# Side-chain swaps in a minibinder against a nitrile hydratase accessory protein

The surface this binder covers is mostly helical. One target helix offers alanines and larger hydrophobic side chains, interspersed with an arginine, a histidine and a glutamate, while nearby loops and part of the C-terminal helix complete the site. The target is a nitrile hydratase accessory protein from Gammaproteobacteria, possibly a single domain of it.

Target sequence: MIEPHPSQPRVDGEPVFDAPWQARTFAMAVHLHEAGLFTWGEWSERLARQIAARERLRPIAGSDDYYRVWQDTLEALVAERAGT

The binder is a helical miniprotein of 94 residues.

Starting sequence: SKKKKKKKILKKFKDILKSDKKHLEKLVKRLKDKDDNKDIIKIIRKAIKNITKLLKIIEKAENSDDDDDDDVDDLFKYLKDFFGEDFFDFLKKN

Structure prediction before any mutation:
């Protein structure tokens, strides 16, 4: 089964990385996926949950908010897989 | 020159990879405190190993002169496929 590469957020052709820490966050997700921590399907489902939770508090505005949600998603997946 | 521009991009890849590797090493240290983390640590160490391997490939490409231009182009194609075009374009701009 071919797993899709995660799509970056897009705003009418504008780049989605505005700072190096965002690129590092994206690369971290790619490395962990390739190592087998999660499938892209698991990523997409968890990311959607984190986005929805964030949107209930305040709409995501720009790439900083988006990659903060990526960090939260990575933390959640690591915590879920770590022992109790 | 085109050679200098390519070496600048490779250095930016190295900086990102080294930073991510360092963060994963710290994560392994934190997770070692609990016995239940053996399986996740194995996965994170695999990510660290893959990053280290990629760093070595990039360092070889940086040290090449005129004879290894095809190897650098192959590496750039691989990096574009692995990380996506937007990530690669970001590194070219910054």
């Amino acid at each position: 089964m071919i797993e899709p590469h995660p799509s970056q957020p897009r705003v009418d052709g504008e780049p989605v990385f505005d700072a190096p820490w965002q690129a590092r966050t994206f690369a971290m997700a790619v490395h962990l996926h390739e190592a087998g921590l999660f499938t892209w399907g698991e990523w997409s489902e968890r990311l959607a949950r984190q986005i929805a939770a964030r949107e209930r508090l305040r709409p995501i505005a720009g790439s900083d908010d988006y990659y903060r949600v990526w960090q939260d998603t990575l933390e959640a997946l690591v915590a879920e897989r770590a022992g109790t | 020159s085109k050679k200098k521009k390519k070496k600048k991009i490779l250095k930016k890849f190295k900086d990102i990879l080294k930073s991510d590797k360092k963060h994963l090493e710290k994560l392994v240290k934190r997770l070692k405190d609990k016995d239940d983390n053996k399986d996740i640590i194995k996965i994170i160490r695999k990510a660290i190993k893959n990053i280290t391997k990629l760093l070595k490939i990039i360092e070889k490409a940086e040290n090449s002169d005129d004879d290894d231009d095809d190897d650098v182009d192959d590496l750039f194609k691989y990096l574009k496929d692995f990380f996506g075009e937007d990530f690669f374009d970001f590194l070219k701009k910054n």

All structures and binding outcomes here come from computation, and none has been measured. Each mutant is made from, and compared with, the parent sequence, meaning the best design up to that point.

## I44V+I51V

I44V+I51V likely makes a better binder than the parent sequence. Both swaps trim a carbon from the binder's second helix. Val44 still only grazes target Leu32, and Val51 still rests against target His31. Nearby, binder Asp20 moves its hydrogen bond from the backbone of target Met28 to His31, and binder His23 and Leu24 pick up target Met28 and Leu32, respectively. This mutant cannot separate the two swaps, and both carry forward.

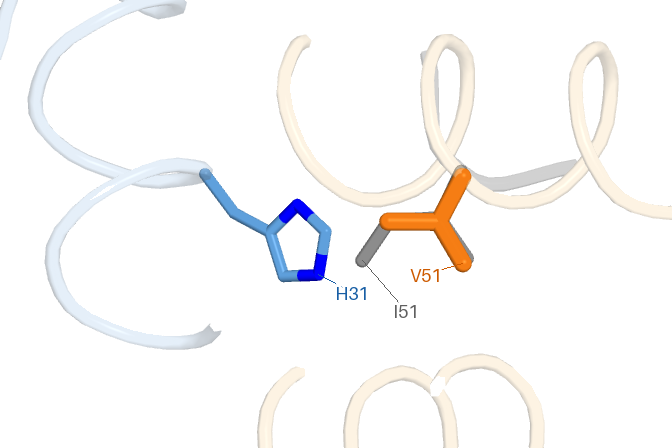
I51V beside target His31, with the old side chain gray, the new one orange and the target blue. The close-ups each come from a single predicted structure, whose polar contacts are dashed; only those that persist from model to model count as bonds in the text.

## N37D

The N37D form is predicted to grip the target far less tightly. Binder Asn37, in a loop, lies against target Ala82. Aspartate nearly loses that contact, which passes to binder Asp36. A negative charge may be unwelcome at the end of this target helix, though the small contact change hardly explains so large a drop.

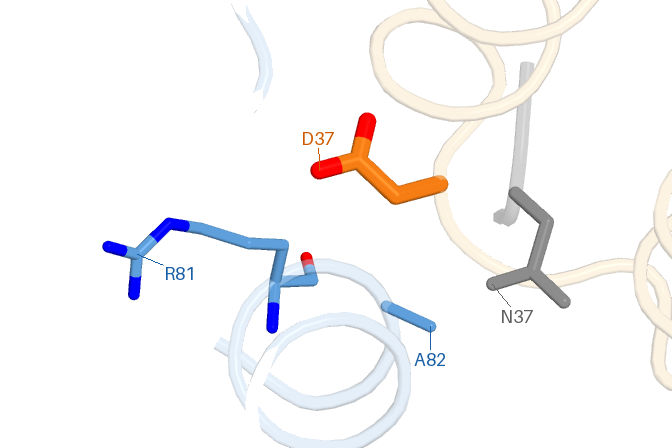
N37D with target Arg81 and Ala82.

## L27F+G84S

In the L27F+G84S mutant, predicted binding is far weaker than in the parent sequence. Binder Leu27 normally meets target Val78, and binder Gly84 skims target His5, but the mutant cannot be placed reliably on the target. The ring may be too bulky, or the loop may need glycine's flexibility.

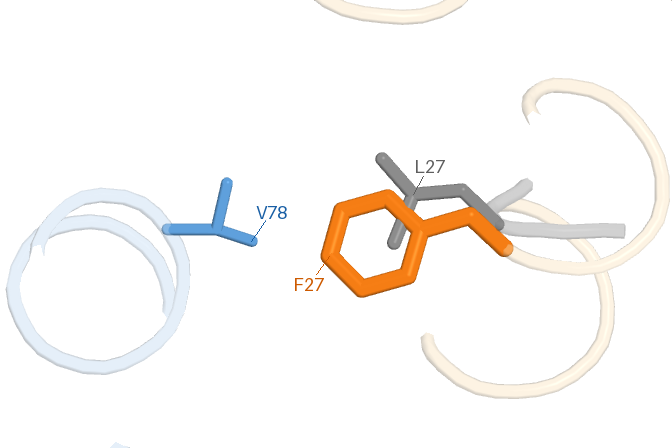
L27F with target Val78.

## D86K

D86K likely leaves the binder on par with the parent sequence, so it is not kept. Near the start of the binder's fourth helix, Asp86 touches target Gln8 and Val16, whereas lysine reaches target Pro15. Since reversing the charge changes so little, its sign probably matters little here.

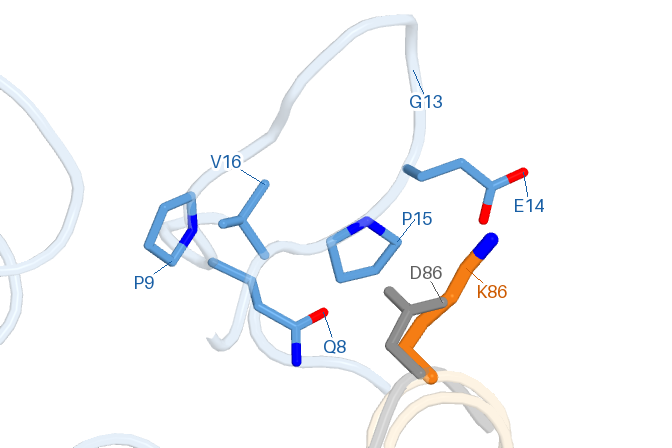
D86K among target residues including Gln8, Pro15 and Val16.

## D86P

The D86P form is expected to hold the target more tightly, and it becomes the parent sequence. Proline touches target Gln8 and Val16 just as aspartate does, and binder Phe82 loses target Val30, so new contacts do not explain the gain. Proline restricts the backbone and often suits a helix's first turn, so it may steady this part of the binder.

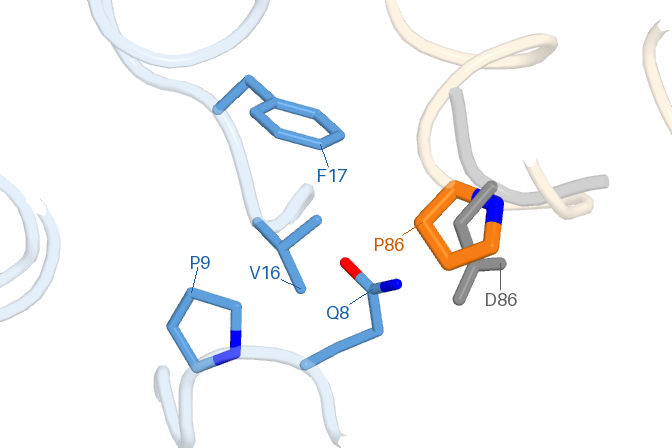
D86P with target Gln8, Pro9, Val16 and Phe17.

## I43H+G84N

With I43H+G84N, computed binding is weaker than in the parent sequence. Binder Ile43 covers target Ala35 and Leu37. Histidine hydrogen-bonds to the Ala35 backbone and touches target Gly36 and Leu37. Meanwhile, binder Asn84 reaches target Phe26, and binder Pro86 loses target Gln8. A polar ring may suit this hydrophobic spot less well than isoleucine, but losing the glycine could equally be responsible.

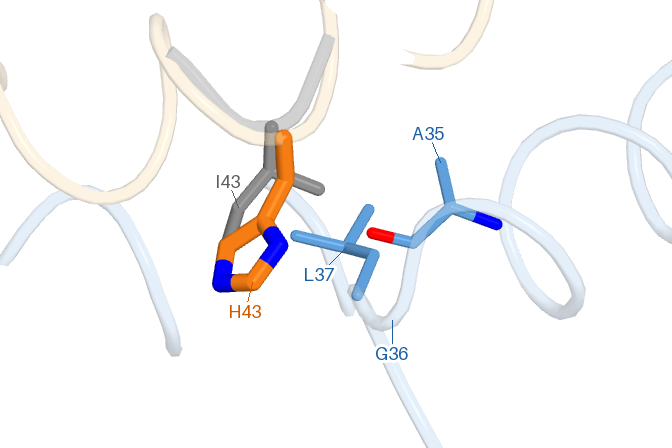
I43H with target Ala35, Gly36 and Leu37.

## D20L

D20L likely gives a poorer binder than the parent sequence. Asp20, on the binder's first helix, lies against target Arg24, Met28 and His31, and hydrogen-bonds to that histidine. Leucine touches target Ala27, Met28 and His31, and several other contacts shift. Its side chain cannot hydrogen-bond, which suggests that a polar partner for His31 is worth more here than extra hydrophobic surface.

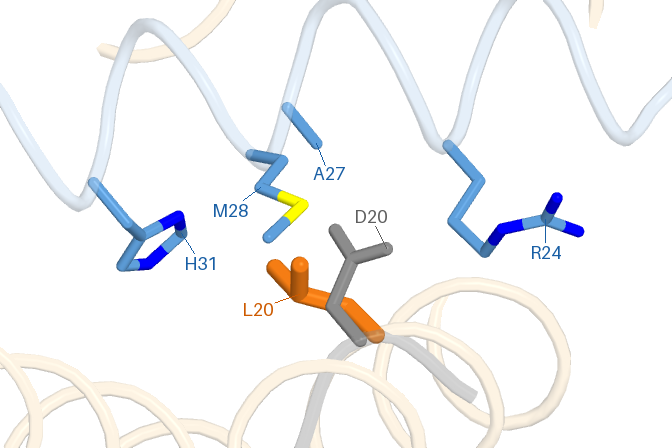
D20L with target Arg24, Ala27, Met28 and His31.

## F87V

The F87V form has a looser predicted grip on the target. Binder Phe87 spans target Phe17, Ala23, Phe26 and Ala27, while valine keeps the phenylalanines and loses the alanines. Small alanine side chains leave a low spot on a helix surface, and valine is probably too short to fill it.

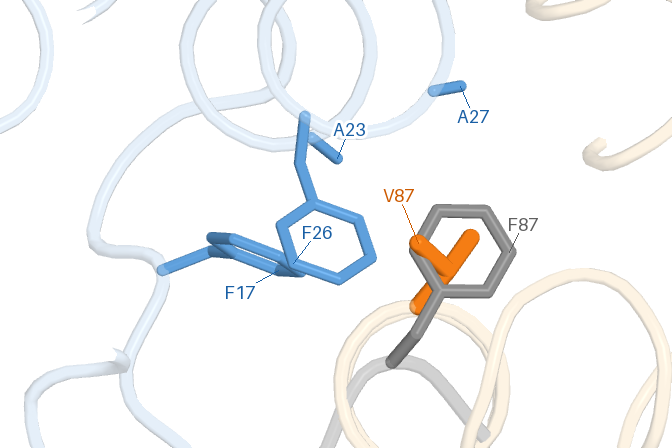
F87V with target Phe17, Ala23, Phe26 and Ala27.

## V51I

In the V51I mutant, modelled binding is weaker than in the parent sequence. Either side chain touches target His31, but with isoleucine restored, binder Asp20 leaves His31 and hydrogen-bonds to the backbone of target Met28 again. This reversal isolates one of the first two swaps and supports a benefit from Val51 itself. The smaller residue plausibly leaves room for Asp20 and His31 to pair.

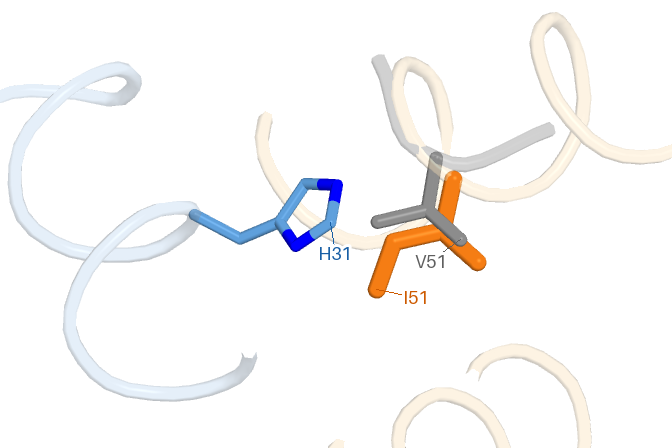
V51I with target His31.

## I16D

I16D likely produces a far poorer binder than the parent sequence. Binder Ile16 leans on target Arg24, and with aspartate no dependable bound arrangement emerges. An acid beside an arginine can look attractive, but arginine also has a hydrocarbon stem, and isoleucine may be covering that.

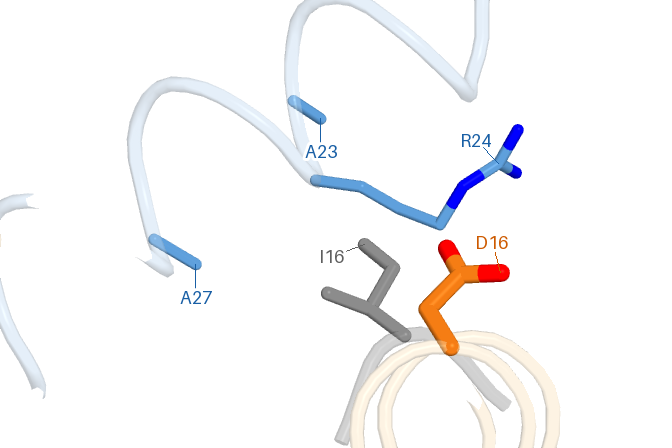
I16D overlaid on the parent's pose, with target Ala23, Arg24 and Ala27.

## L24N+F83A

The L24N+F83A form is computed to hold the target far less tightly. In the parent, binder Leu24 covers target Met28 and Leu32, and binder Phe83 covers target Ala27, Val30 and His31. The mutant's placement is too uncertain to read contacts from. Both swaps strip hydrophobic surface from the middle of the interface, so either or both could account for the loss.

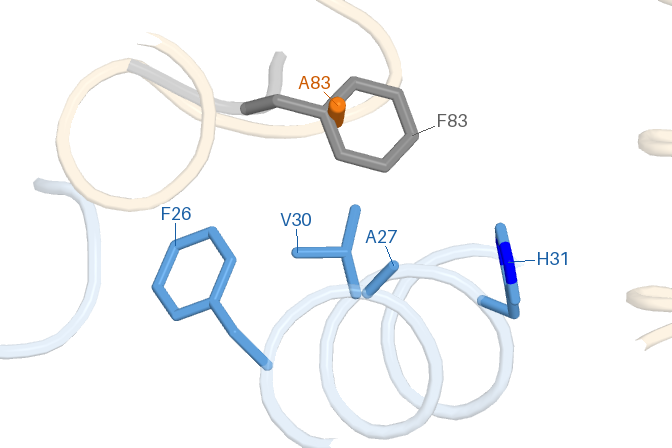
F83A overlaid on the parent's pose, with target Phe26, Ala27, Val30 and His31.

## D20N+F82M

With D20N+F82M, predicted binding is about as strong as in the parent sequence, which stays unchanged. Binder Asn20 keeps the hydrogen bond to target His31 and adds one to the backbone of target Arg24. Binder Met82 gives up phenylalanine's contact with target Glu34 and only brushes target Val30. Read alongside D20L, this suggests that position 20 needs hydrogen bonding more than charge, although the two swaps could offset each other.

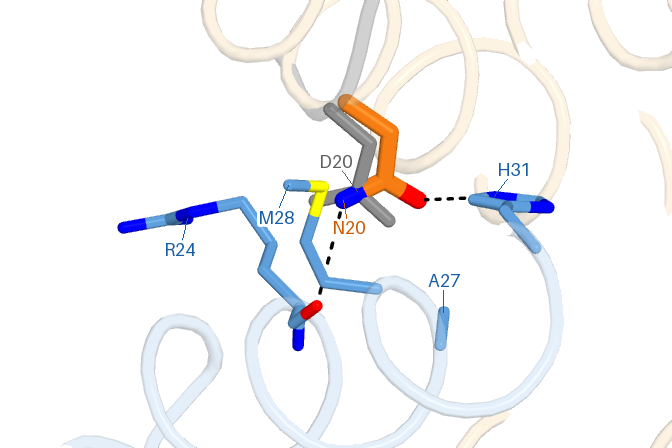
D20N with target Arg24, Ala27, Met28 and His31.

## D81L+F90L

D81L+F90L is likely a poorer binder than the parent sequence. The backbone of binder Asp81 hydrogen-bonds to target His5, and binder Phe90 lies across target Phe17, Ala19, Pro20 and Ala23. Neither leucine keeps a lasting contact, and binder Pro86 also lets go of target Gln8 and Val16. This end of the binder seems to loosen, though neither swap can be blamed alone.

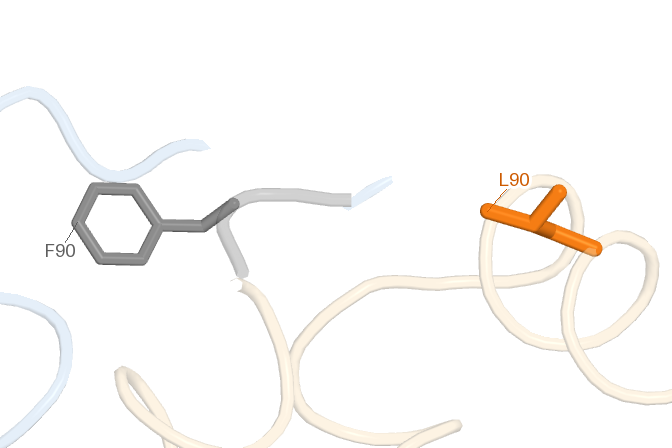
F90L with the parent overlaid on the mutant's pose and no target residue near enough to draw.

## A47R

The A47R form is expected to grip the target much more weakly. Binder Ala47 sits directly against target His31, a helical turn from binder Val51. With arginine, no trustworthy bound structure is found. The long, charged side chain probably has no room where the two helices come so close.

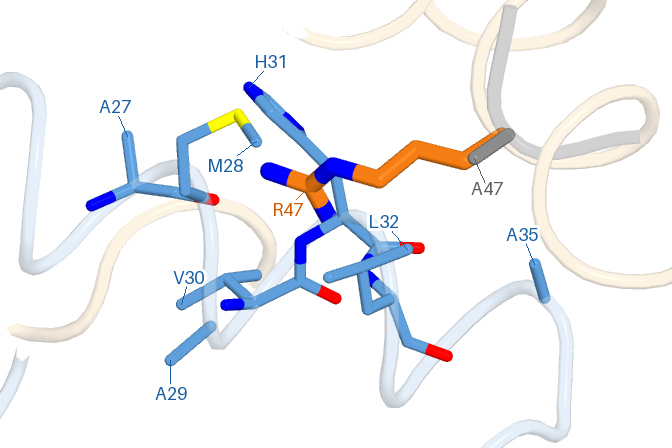
A47R overlaid on the parent's pose, with target residues including Met28, His31, Leu32 and Ala35.

## V44E

In the V44E mutant, computed binding is far weaker than in the parent sequence. Binder Val44 makes only glancing contact with target Leu32, and glutamate lightly touches target Leu32 and Val78. The salt bridge from binder Arg30 to target Glu75 also disappears. Placing a charge among hydrophobic neighbors is a likely cost, even at a position with so little direct contact.

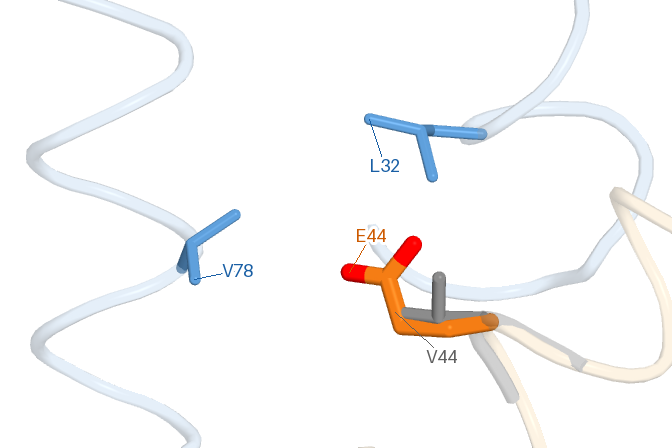
V44E with target Leu32 and Val78.

## S64D+F90Y

S64D+F90Y likely makes a poorer binder than the parent sequence. Binder position 64 is in a loop and has no persistent target contact before or after. Binder Tyr90 keeps target Phe17 and Ala23 but loses Ala19 and Pro20. That makes the added hydroxyl the more obvious suspect, though an indirect effect of S64D remains possible.

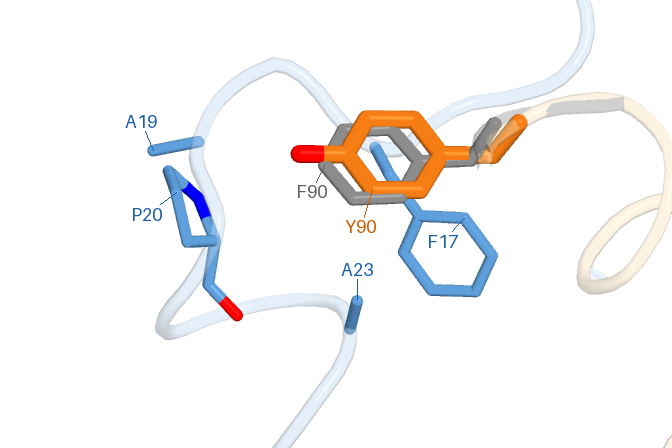
F90Y with target Phe17, Ala19, Pro20 and Ala23.

## R30P

The R30P form has a far looser predicted hold on the target. Binder Arg30 forms a salt bridge with target Glu75, and proline offers no stable contact in its place. Proline also lacks a backbone amide hydrogen, so this late in the first helix it may disrupt the structure, in contrast to position 86 near a helix start.

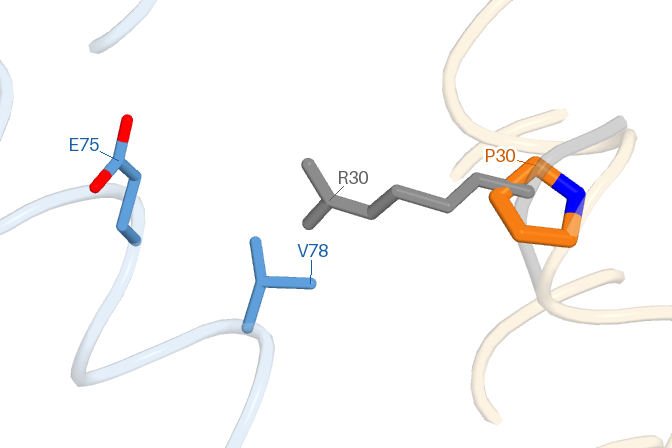
R30P with target Glu75 and Val78.

## F83Y

In the F83Y mutant, modelled binding is about as strong as in the parent sequence, and the swap is not kept. Tyrosine preserves the ring's contacts with target Ala27, Val30 and His31 and adds a hydrogen bond to His31. Among other shifts, binder Ala47 loses His31 and binder Asp20 loses target Arg24, so gains and losses may cancel.

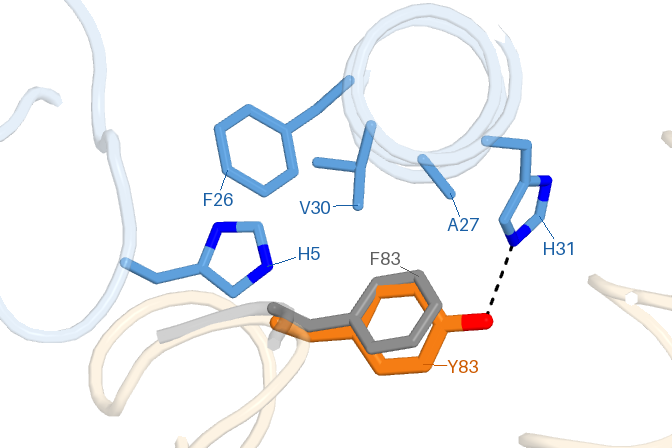
F83Y with target His5, Phe26, Ala27, Val30 and His31.

## K34N+A47T

K34N+A47T is likely a far poorer binder than the parent sequence. Binder Lys34 has no regular target partner, and asparagine just grazes target Gly83. Binder Thr47 touches target Leu32 as well as His31, but binder Asp20 loses its hydrogen bond to His31. Binder Leu24 and Arg30 also part from target Leu32 and Glu75, respectively. Crowding at position 47 would fit A47R too, though K34N may contribute.

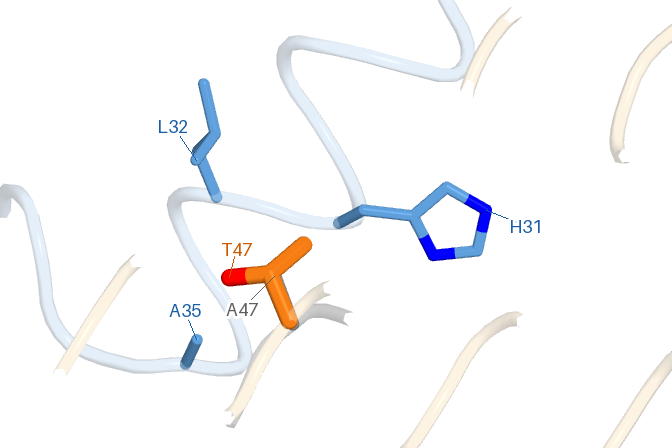
A47T with target His31, Leu32 and Ala35.

## The resulting design and what the target favors

The best design is I44V+I51V+D86P. It is predicted to bind far better than the starting sequence, and its interface is modelled with confidence.

Final sequence: SKKKKKKKILKKFKDILKSDKKHLEKLVKRLKDKDDNKDIIKIVRKAIKNVTKLLKIIEKAENSDDDDDDDVDDLFKYLKDFFGEPFFDFLKKN

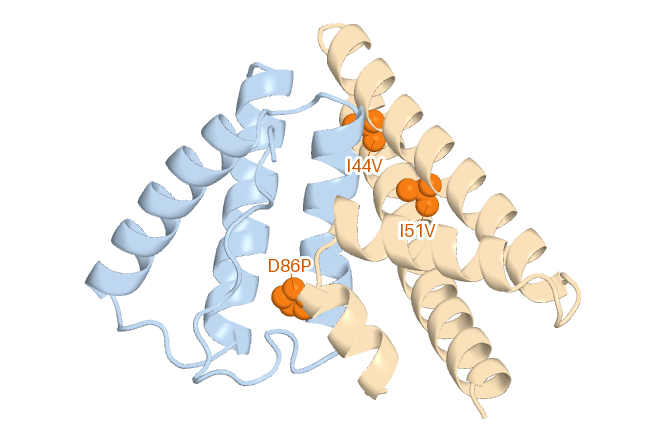
The final complex, with the target pale blue, the binder pale orange and the side chains changed from the start as orange spheres.

The predictions favor a close fit around target His31. On the binder, that means a hydrogen-bonding Asp or probably Asn at position 20, a small Ala at 47, Val over Ile at 51, and Phe or Tyr at 83.

Toward target Phe17 and Ala23, they favor binder Phe87 and probably Phe90, with Pro86 near the start of that helix. Binder Ile16 suits target Arg24, and binder Arg30 supplies the salt bridge to target Glu75. Binder Leu24, Leu27 and Ile43 provide hydrophobic cover that looks worth keeping, although each is changed only alongside another swap.

The predictions argue against acids at binder positions 16, 37 and 44, leucine at 20, extra bulk at 47, proline at 30, and trading the ring at 87 for a short side chain.